# Nanobody variants against a Flavobacteriaceae plasmid stabilization protein

The nanobody covered a largely helical surface of a plasmid stabilization protein from Flavobacteriaceae, where a group of glutamates adjoins a patch of aromatic and aliphatic side chains. All structures and outcomes described here were computed, and none was measured experimentally.

Target sequence: MVREIIWTNNAEADLNFCFSEFLEHCESLDVTKRIFIEIYNSVSILATNAEIYKLDLLKKNNKGNIRFFEKHSYRISYLIDTKFVYILRIRPSRKEPLEF

Starting nanobody: EVQLVESGGGLVQPGGSLRLSCAASGFTFDRYSMYWVRQAPGKGLEWVATISVRGRKTYYVDSVKGRFTISRDNAKKSLYLQMNSLRAEDTAVYYCARDQLTPDDGGLIFDNLYYRGQGTLVTVSS

In silico complex, binder last:
């Protein structure tokens, strides 16, 4: 089964905000661009393997269709539907990268 | 209705200084990194400088390092470029710009010109 990946408006806005915030702490614009390209690319596996990651800790009405993973210390949450995977939110993981 | 309006361009002699300003409206200015690009006569666009959302990091093309300073005032929703030790090669239309990252079928697009103003002309001539 192959699903189409849909970036929601909230996830696109989150991506833009996270990129801008990362630049506050990074020494290199090129490194920042590369990191966010890698975050974008990390969702491609979900088209064929959407159920490989953990359930989101959203407790109510999560019947196994809302999940998350982490890439470059960002948490990406997504919704599994019949024909689609919706990228829902992107935010820093439990702690901000202090080394940047 | 993002709007960016550049000002402060003009004619200046080599070695002189100018300060460009950009007034921003129609978006939450302090949530976006900002930058200047320029276009010399008959040339393509060249990235000049980038400033992070709170101004803690600045980045410059090598040809302007040590001469140009990018800054911002988030309370006034304004972006600035202080240009010192100007050279003839700095002659260009200067544009204030905001990034837009767009996830697309073919990859992540970094559209540096999606939001930019009409530009302000800087002429450096002896």
């Amino acid at each position: 089964m192959v699903r189409e990946i849909i970036w929601t408006n909230n996830a696109e806005a989150d991506l833009n905000f996270c990129f801008s915030e990362f630049l506050e702490h990074c020494e290199s614009l090129d490194v920042t661009k590369r990191i966010f390209i890698e975050i974008y690319n990390s969702v491609s596996i979900l088209a064929t393997n959407a159920e490989i990651y953990k359930l989101d800790l959203l407790k109510k009405n999560n019947k196994g269709n809302i999940r998350f993973f982490e890439k470059h210390s960002y948490r990406i949450s997504y919704l599994i539907d019949t024909k689609f995977v919706y990228i829902l939110r992107i935010r820093p993981s439990r702690k901000e990268p202090l080394e940047f | 209705e993002v709007q960016l309006v550049e000002s402060g361009g003009g004619l200046v002699q080599p070695g002189g200084s100018l300060r460009l300003s950009c007034a921003a409206s129609g978006f939450t200015f302090d949530r976006y990194s900002m930058y200047w690009v320029r276009q010399a006569p008959g040339k393509g666009l060249e990235w000049v400088a980038t400033i992070s959302v709170r101004g803690r990091k600045t980045y410059y093309v090598d040809s302007v390092k040590g001469r140009f300073t990018i800054s911002r005032d988030n309370a006034k929703k304004s972006l600035y470029l202080q240009m010192n030790s100007l050279r003839a090669e700095d002659t260009a239309v200067y544009y204030c710009a905001r990034d837009q990252l767009t996830p697309d079928d073919g990859g992540l697009i970094f559209d540096n010109l999606y939001y930019r103003g009409q530009g302000t002309l800087v002429t450096v001539s002896s």

Residues are numbered sequentially along each chain, not by an antibody scheme. In the starting model, the second binding loop (CDR2) lay against the acidic region around target Glu24, while CDR3 covered the hydrophobic patch around target Phe19, Ile37 and Tyr40. All changes were made in the binder, and each design was built from and compared with the running best, initially the starting nanobody.

Design 1. Arg54→Gly in CDR2 came out behind in the prediction. The arginine had formed salt bridges with target Glu21 and Glu24, and a backbone hydrogen bond to the latter. The variant could not be placed reliably, but glycine would remove the charge pairing and might also loosen the loop.

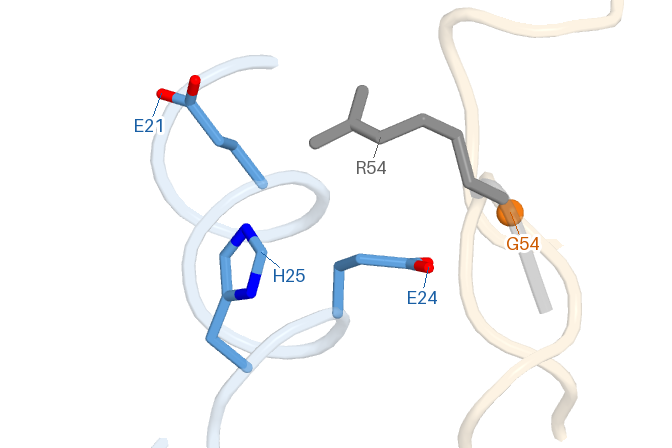
Arg54→Gly near target Glu21, Glu24 and His25, with the old side chain in gray, the new residue in orange and target residues in blue. In every panel, a dashed line is a polar contact in that particular model; a bond that most other predictions lack is treated as absent in the text.

Design 2. Arg54→His together with Pro103→Asn in CDR3 was strongly disfavored by the calculation, and no dependable pose emerged. Histidine, shorter and mostly uncharged, is unlikely to reproduce the arginine's salt bridges. Asparagine put a polar, more flexible residue where the proline ring had rested on target Trp7, Glu12, Leu15 and Tyr40. Either change could have contributed.

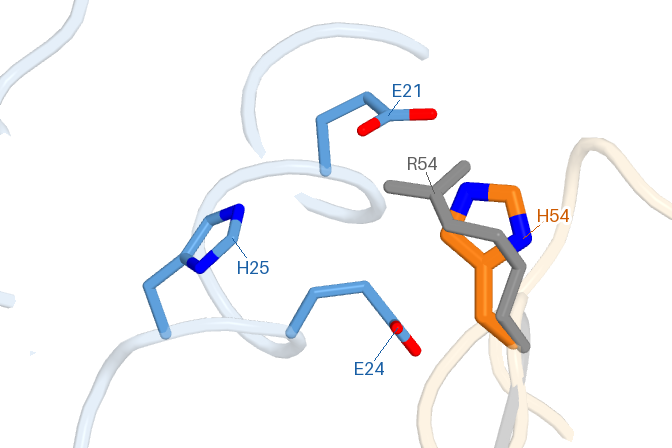
Arg54→His near target Glu21, Glu24 and His25, with the variant laid onto the earlier pose.

Design 3. Arg54→Ser left predicted binding about the same and was not kept. Serine gave up the salt bridges but hydrogen-bonded to target Glu24 through both backbone and side chain. Binder Arg56 and Lys57 lost some contacts, while binder Tyr32 gained one with target Phe17. Set beside glycine, this suggested that a side-chain hydrogen bond can stand in for the charge at position 54.

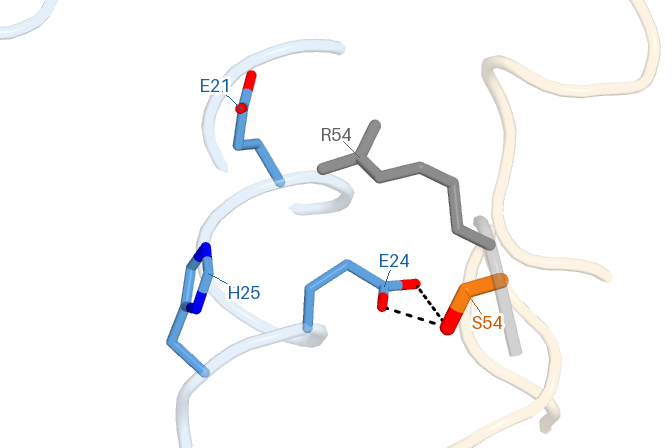
Arg54→Ser beside target Glu21, Glu24 and His25.

Design 4. Ser33→Ala in CDR1 and Asp104→Thr in CDR3 came out ahead in the prediction, and both entered the running best. Serine had only grazed target Ser20 and Leu23, whereas alanine made a backbone hydrogen bond to Ser20. Threonine preserved the aspartate's backbone hydrogen bond to target Tyr40, and binder Gly107 added another. The loops may have seated better, although neither change could be credited alone.

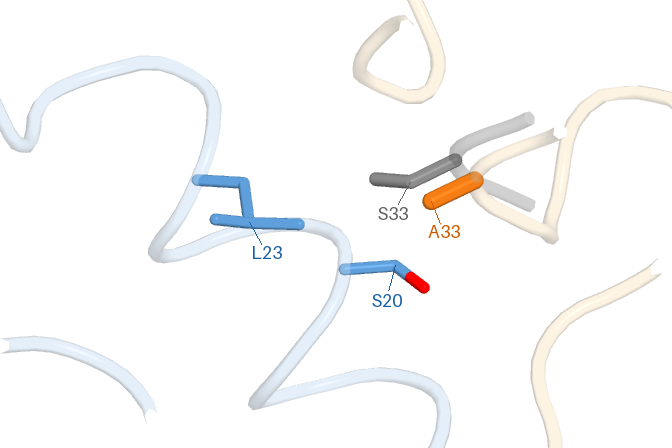
Ser33→Ala beside target Ser20 and Leu23.

Design 5. With Lys57→Leu in CDR2 and Pro103→Ser, predicted binding was much weaker. The lysine had lain along target Glu24, His25 and Cys26, and the proline against Trp7, Glu12 and Tyr40. The variant's position was too uncertain for contacts to be assigned. Plausible causes were the loss of a positive charge near the acidic region and of a rigid ring against the aromatic residues.

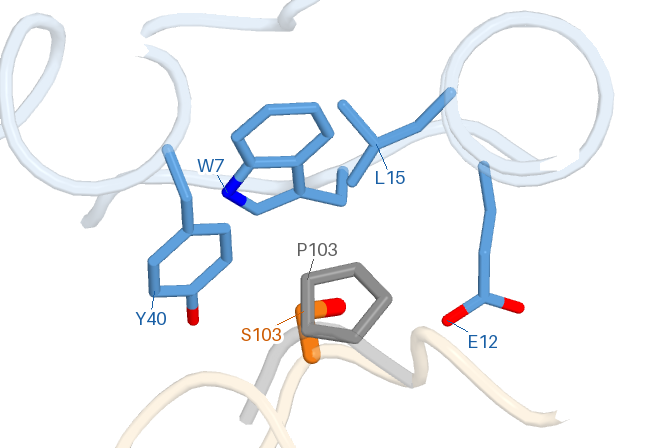
Pro103→Ser among target Trp7, Glu12, Leu15 and Tyr40.

Design 6. Thr104→Ser and Leu108→Thr, both in CDR3, were expected to reduce affinity sharply. Thr104 had bonded to target Tyr40 through its backbone, which serine could in principle also do. Leu108 had covered target Phe36, Ile37 and Tyr40, a nonpolar surface less suited to a small, polar threonine. Lost packing was the likelier explanation, but the changes were not separated and no reliable complex was obtained.

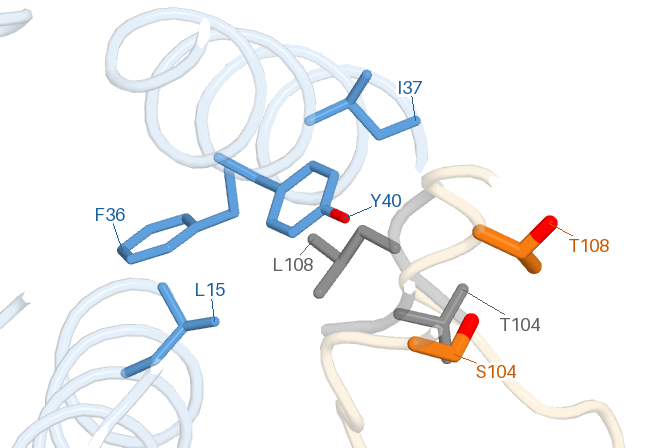
Leu108→Thr and Thr104→Ser with target Leu15, Phe36, Ile37 and Tyr40.

Design 7. Gly55→Ile in CDR2 and Gly107→Phe in CDR3 fell far behind in the prediction. Gly55 had made only marginal contact with target Glu24, while the backbone of Gly107 had bonded to target Tyr40. Glycine permits tight turns and close approaches that bulky residues often cannot match. Either loop may therefore have been distorted, though there was no trustworthy pose to confirm it.

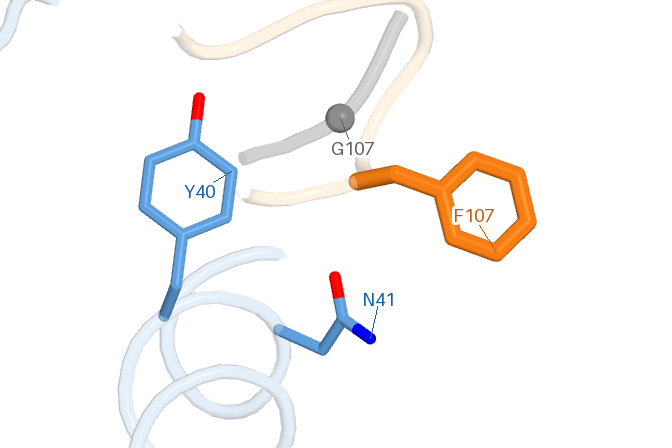
Gly107→Phe near target Tyr40 and Asn41.

Design 8. Tyr59→Val in CDR2, combined with Gly107→Ile, was expected to hurt greatly, and the binder's placement was again unresolved. The tyrosine had hydrogen-bonded to the backbone of target Leu23 and Cys26 while resting against Leu23, Ser28 and Leu29. Valine has neither the hydroxyl nor the reach for this. As in design 7, a large residue also replaced the glycine bonded to target Tyr40, so the loss could not be apportioned.

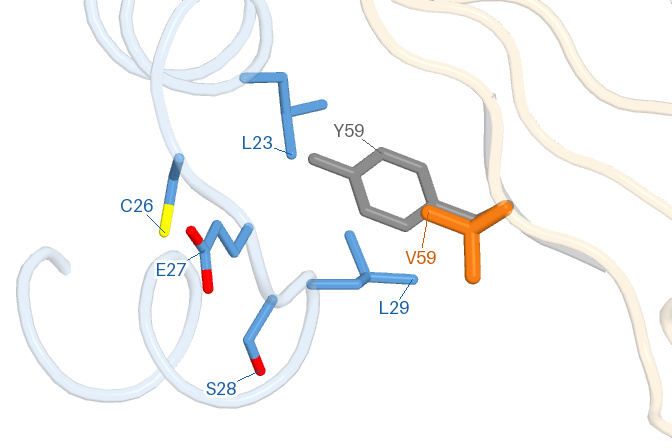
Tyr59→Val near target Leu23, Cys26, Glu27, Ser28 and Leu29, with the variant laid onto the earlier pose.

Design 9. For Arg31→Thr in CDR1 and Phe110→Tyr in CDR3, the calculation was strongly unfavorable. Threonine kept the arginine's contact with target Phe17. Tyrosine still met target Phe19 and Lys33 but no longer Ile37, perhaps because its hydroxyl fitted poorly in a nonpolar site. Binder Tyr32 reached target Asn16, but the Ala33 bond to target Ser20 was lost, as were contacts from Val53 and Arg56 to target Glu24. One or both changes apparently disturbed the wider interface.

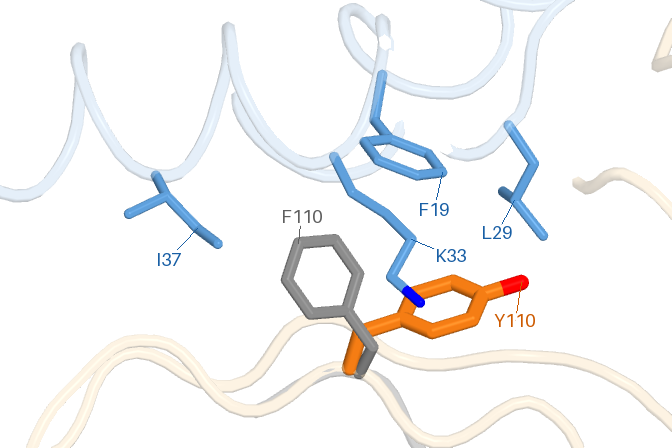
Phe110→Tyr among target Phe19, Leu29, Lys33 and Ile37.

Design 10. Lys57→Arg was favored by the calculation and became the running best. Arginine lay against target Glu24 and Cys26, as lysine had, and dropped the contact with His25. Its broad guanidinium group may suit this acidic helix end, but no new contact accounted for the gain.

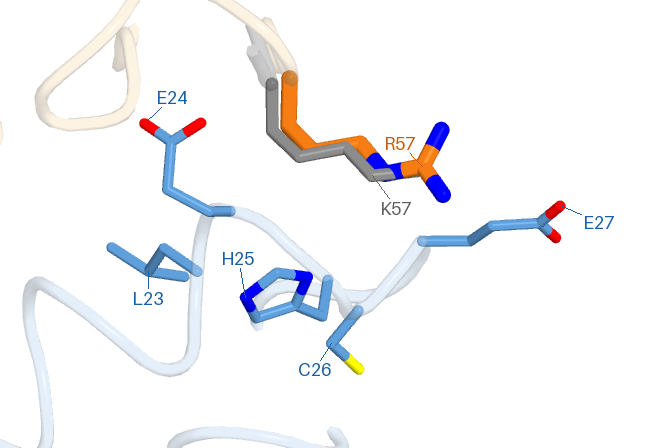
Lys57→Arg alongside target Leu23 through Glu27.

Design 11. Arg57→Lys with Tyr114→Lys in CDR3 came out about level in the prediction and was not adopted. Lys57 stayed on target Glu24 and exchanged the Cys26 contact for a salt bridge with Glu27. Position 114 had no persistent target contact with either residue. The pose shifted, bringing binder Arg31 into a salt bridge with target Asp14 but also close to the like charge of target Arg89, while binder Ala33 and Ser52 lost hydrogen bonds. These effects may have cancelled.

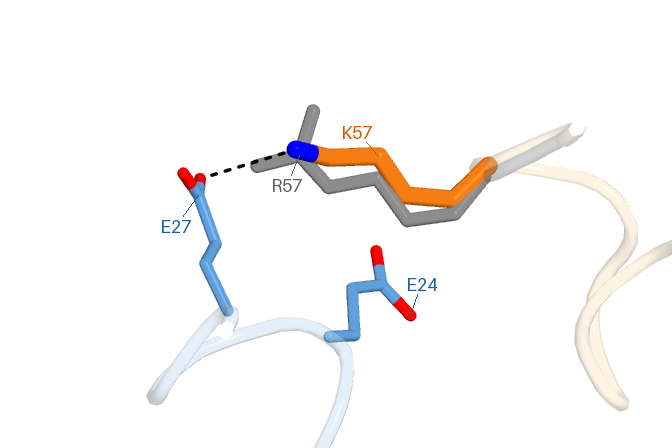
Arg57→Lys near target Glu24 and Glu27, with the old binder laid onto the new pose.

Design 12. Gln100→Thr in CDR3 weakened predicted binding. Glutamine had hydrogen-bonded to target Glu12, whereas threonine only brushed Asn16. Both side chains are polar, so the difference was probably one of reach.

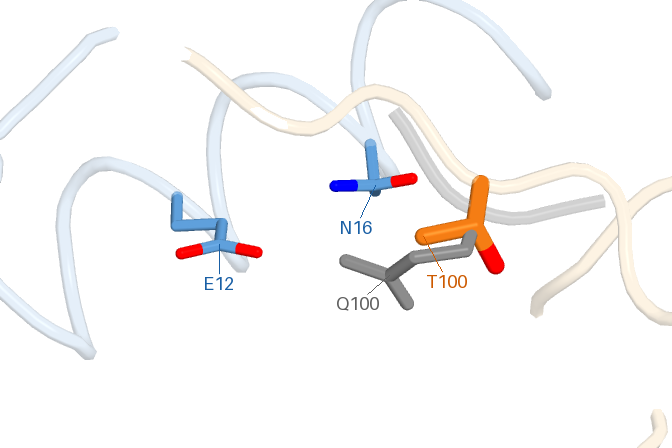
Gln100→Thr near target Glu12 and Asn16.

Design 13. Gln100→Thr paired with Tyr114→Lys made no appreciable difference in the calculation, leaving design 10 as the running best. The bond to target Glu12 was again lost, but binder Asp111 gained a salt bridge with target Lys33. Comparison with design 12 suggested that Lys114 offset the cost of the threonine. Any such effect was presumably indirect, since position 114 still made no lasting contact with the target.

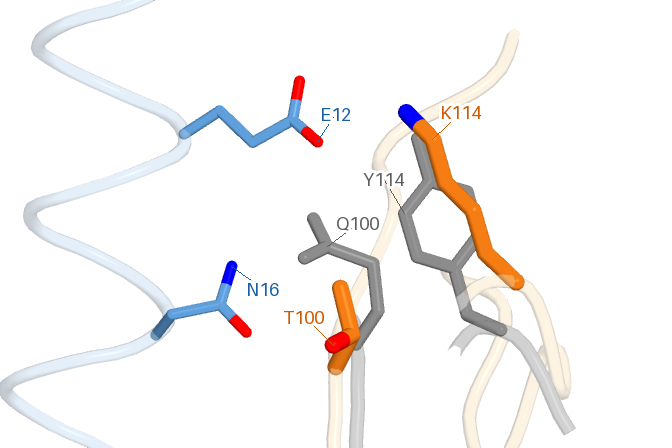
The Gln100→Thr and Tyr114→Lys design, with target Glu12 and Asn16.

Design 14. Arg57→Lys and Leu101→Ile in CDR3 were expected to reduce affinity. Isoleucine retained the leucine's packing against target Leu15 and Phe19 and its backbone bond to Asn16, and added packing against Asn16. Lysine kept target Glu24 but lost Cys26, and binder Tyr59 came away from target Leu29. Together with design 10, this pointed toward position 57, without excluding a cost from isoleucine.

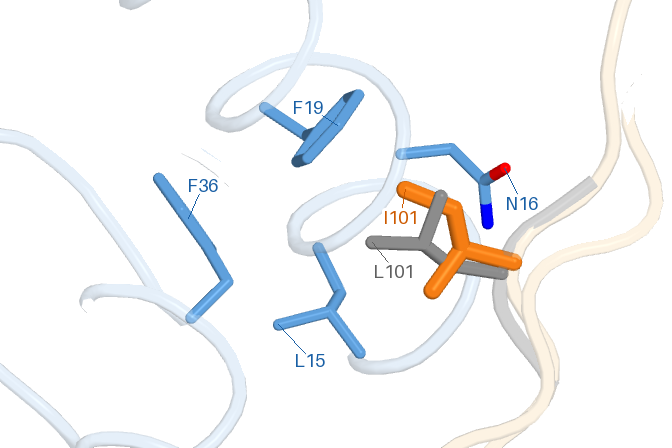
Leu101→Ile among target Leu15, Asn16, Phe19 and Phe36.

Design 15. With Asp105→Ser and Tyr114→Lys, both in CDR3, predicted binding was stronger, and the pair was carried forward. The aspartate had sat near target Glu4, a likely repulsion that the neutral serine removed while only skimming Tyr40. Lys114 again had no stable target contact, and the salt bridge from binder Asp111 to target Lys33 appeared as in design 13. Both changes may have improved the electrostatic match.

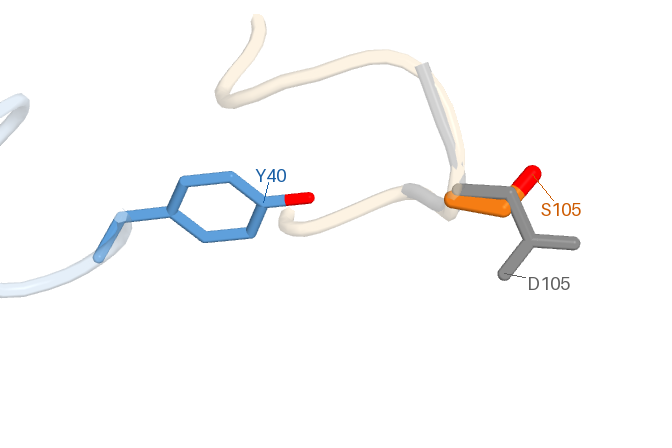
Asp105→Ser near target Tyr40.

Design 16. Ala33→His and Arg57→Asn were disfavored by the calculation. Alanine made only light contact with target Ser20 and Leu23 in the running best, whereas histidine packed against Phe19 and Leu23 and hydrogen-bonded to Ser20. Asparagine, however, replaced the arginine's packing across target Glu24, Cys26 and Glu27 with a bond to the Glu24 backbone. Binder Tyr59 also lost its bond to target Leu23 and its contacts with Ser28 and Leu29. The losses in CDR2 may have outweighed the added contacts in CDR1.

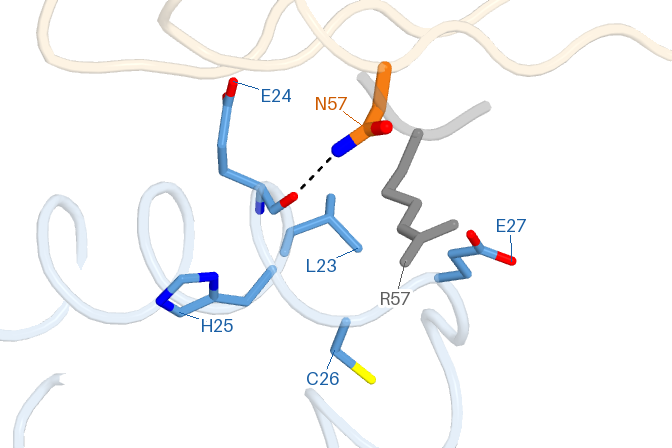
Arg57→Asn alongside target Leu23 through Glu27.

Design 17. Arg57→Lys combined with Gln100→Thr was expected to hurt. Lysine touched target Glu24 but no longer Cys26 or Glu27, threonine lost the bond to target Glu12, and the salt bridge between binder Asp111 and target Lys33 disappeared. The result agreed with the single changes in designs 10 and 12.

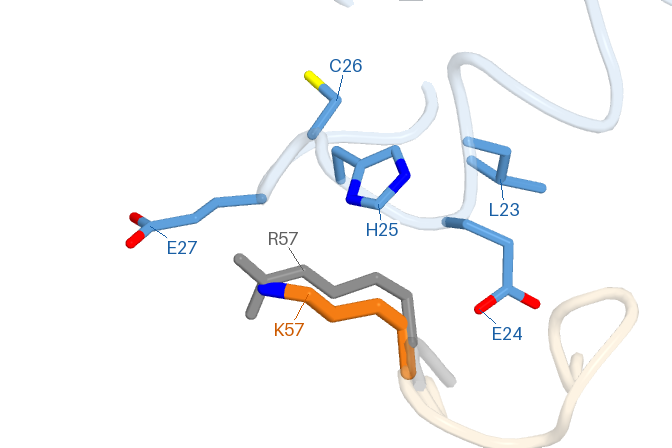
Arg57→Lys alongside target Leu23 through Glu27.

Design 15 was the best overall, carrying Ser33→Ala, Lys57→Arg, Asp104→Thr, Asp105→Ser and Tyr114→Lys. It came out far ahead of the starting nanobody in the prediction, and its interface was modelled with moderate confidence.

Final nanobody: EVQLVESGGGLVQPGGSLRLSCAASGFTFDRYAMYWVRQAPGKGLEWVATISVRGRRTYYVDSVKGRFTISRDNAKKSLYLQMNSLRAEDTAVYYCARDQLTPTSGGLIFDNLKYRGQGTLVTVSS

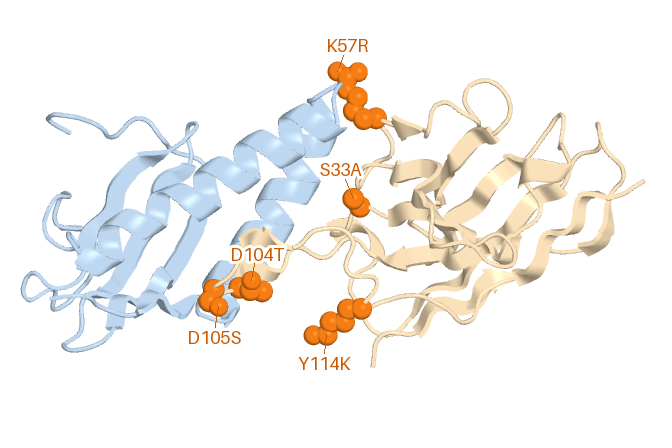
The final complex, with the target in pale blue, the binder in pale orange and the side chains that differ from the start as orange spheres.

At the target's acidic region, the predictions favored hydrogen-bond donors and positive charge in CDR2: arginine or serine rather than glycine at 54, arginine over lysine at 57, and Tyr59 bonded to the target backbone. Over the hydrophobic patch, they favored designs that kept the binder's nonpolar Leu101, Pro103, Leu108 and Phe110. Around that core, the best design had Gln100 long enough to reach target Glu12, Asp111 paired with target Lys33, a small Ala33, neutral residues at 104 and 105, and Lys114 as a possible indirect aid.

The calculations argued against shortening binder residues 57, 59 or 100, putting polar groups at 103, 108 or 110, and replacing Gly55 and Gly107 with bulky side chains. An acidic residue near target Glu4 also appeared best avoided. Only the preferences at 54, 57 and 100 were tested by single changes; the others were inferred from paired changes and modelled contacts and remained less certain.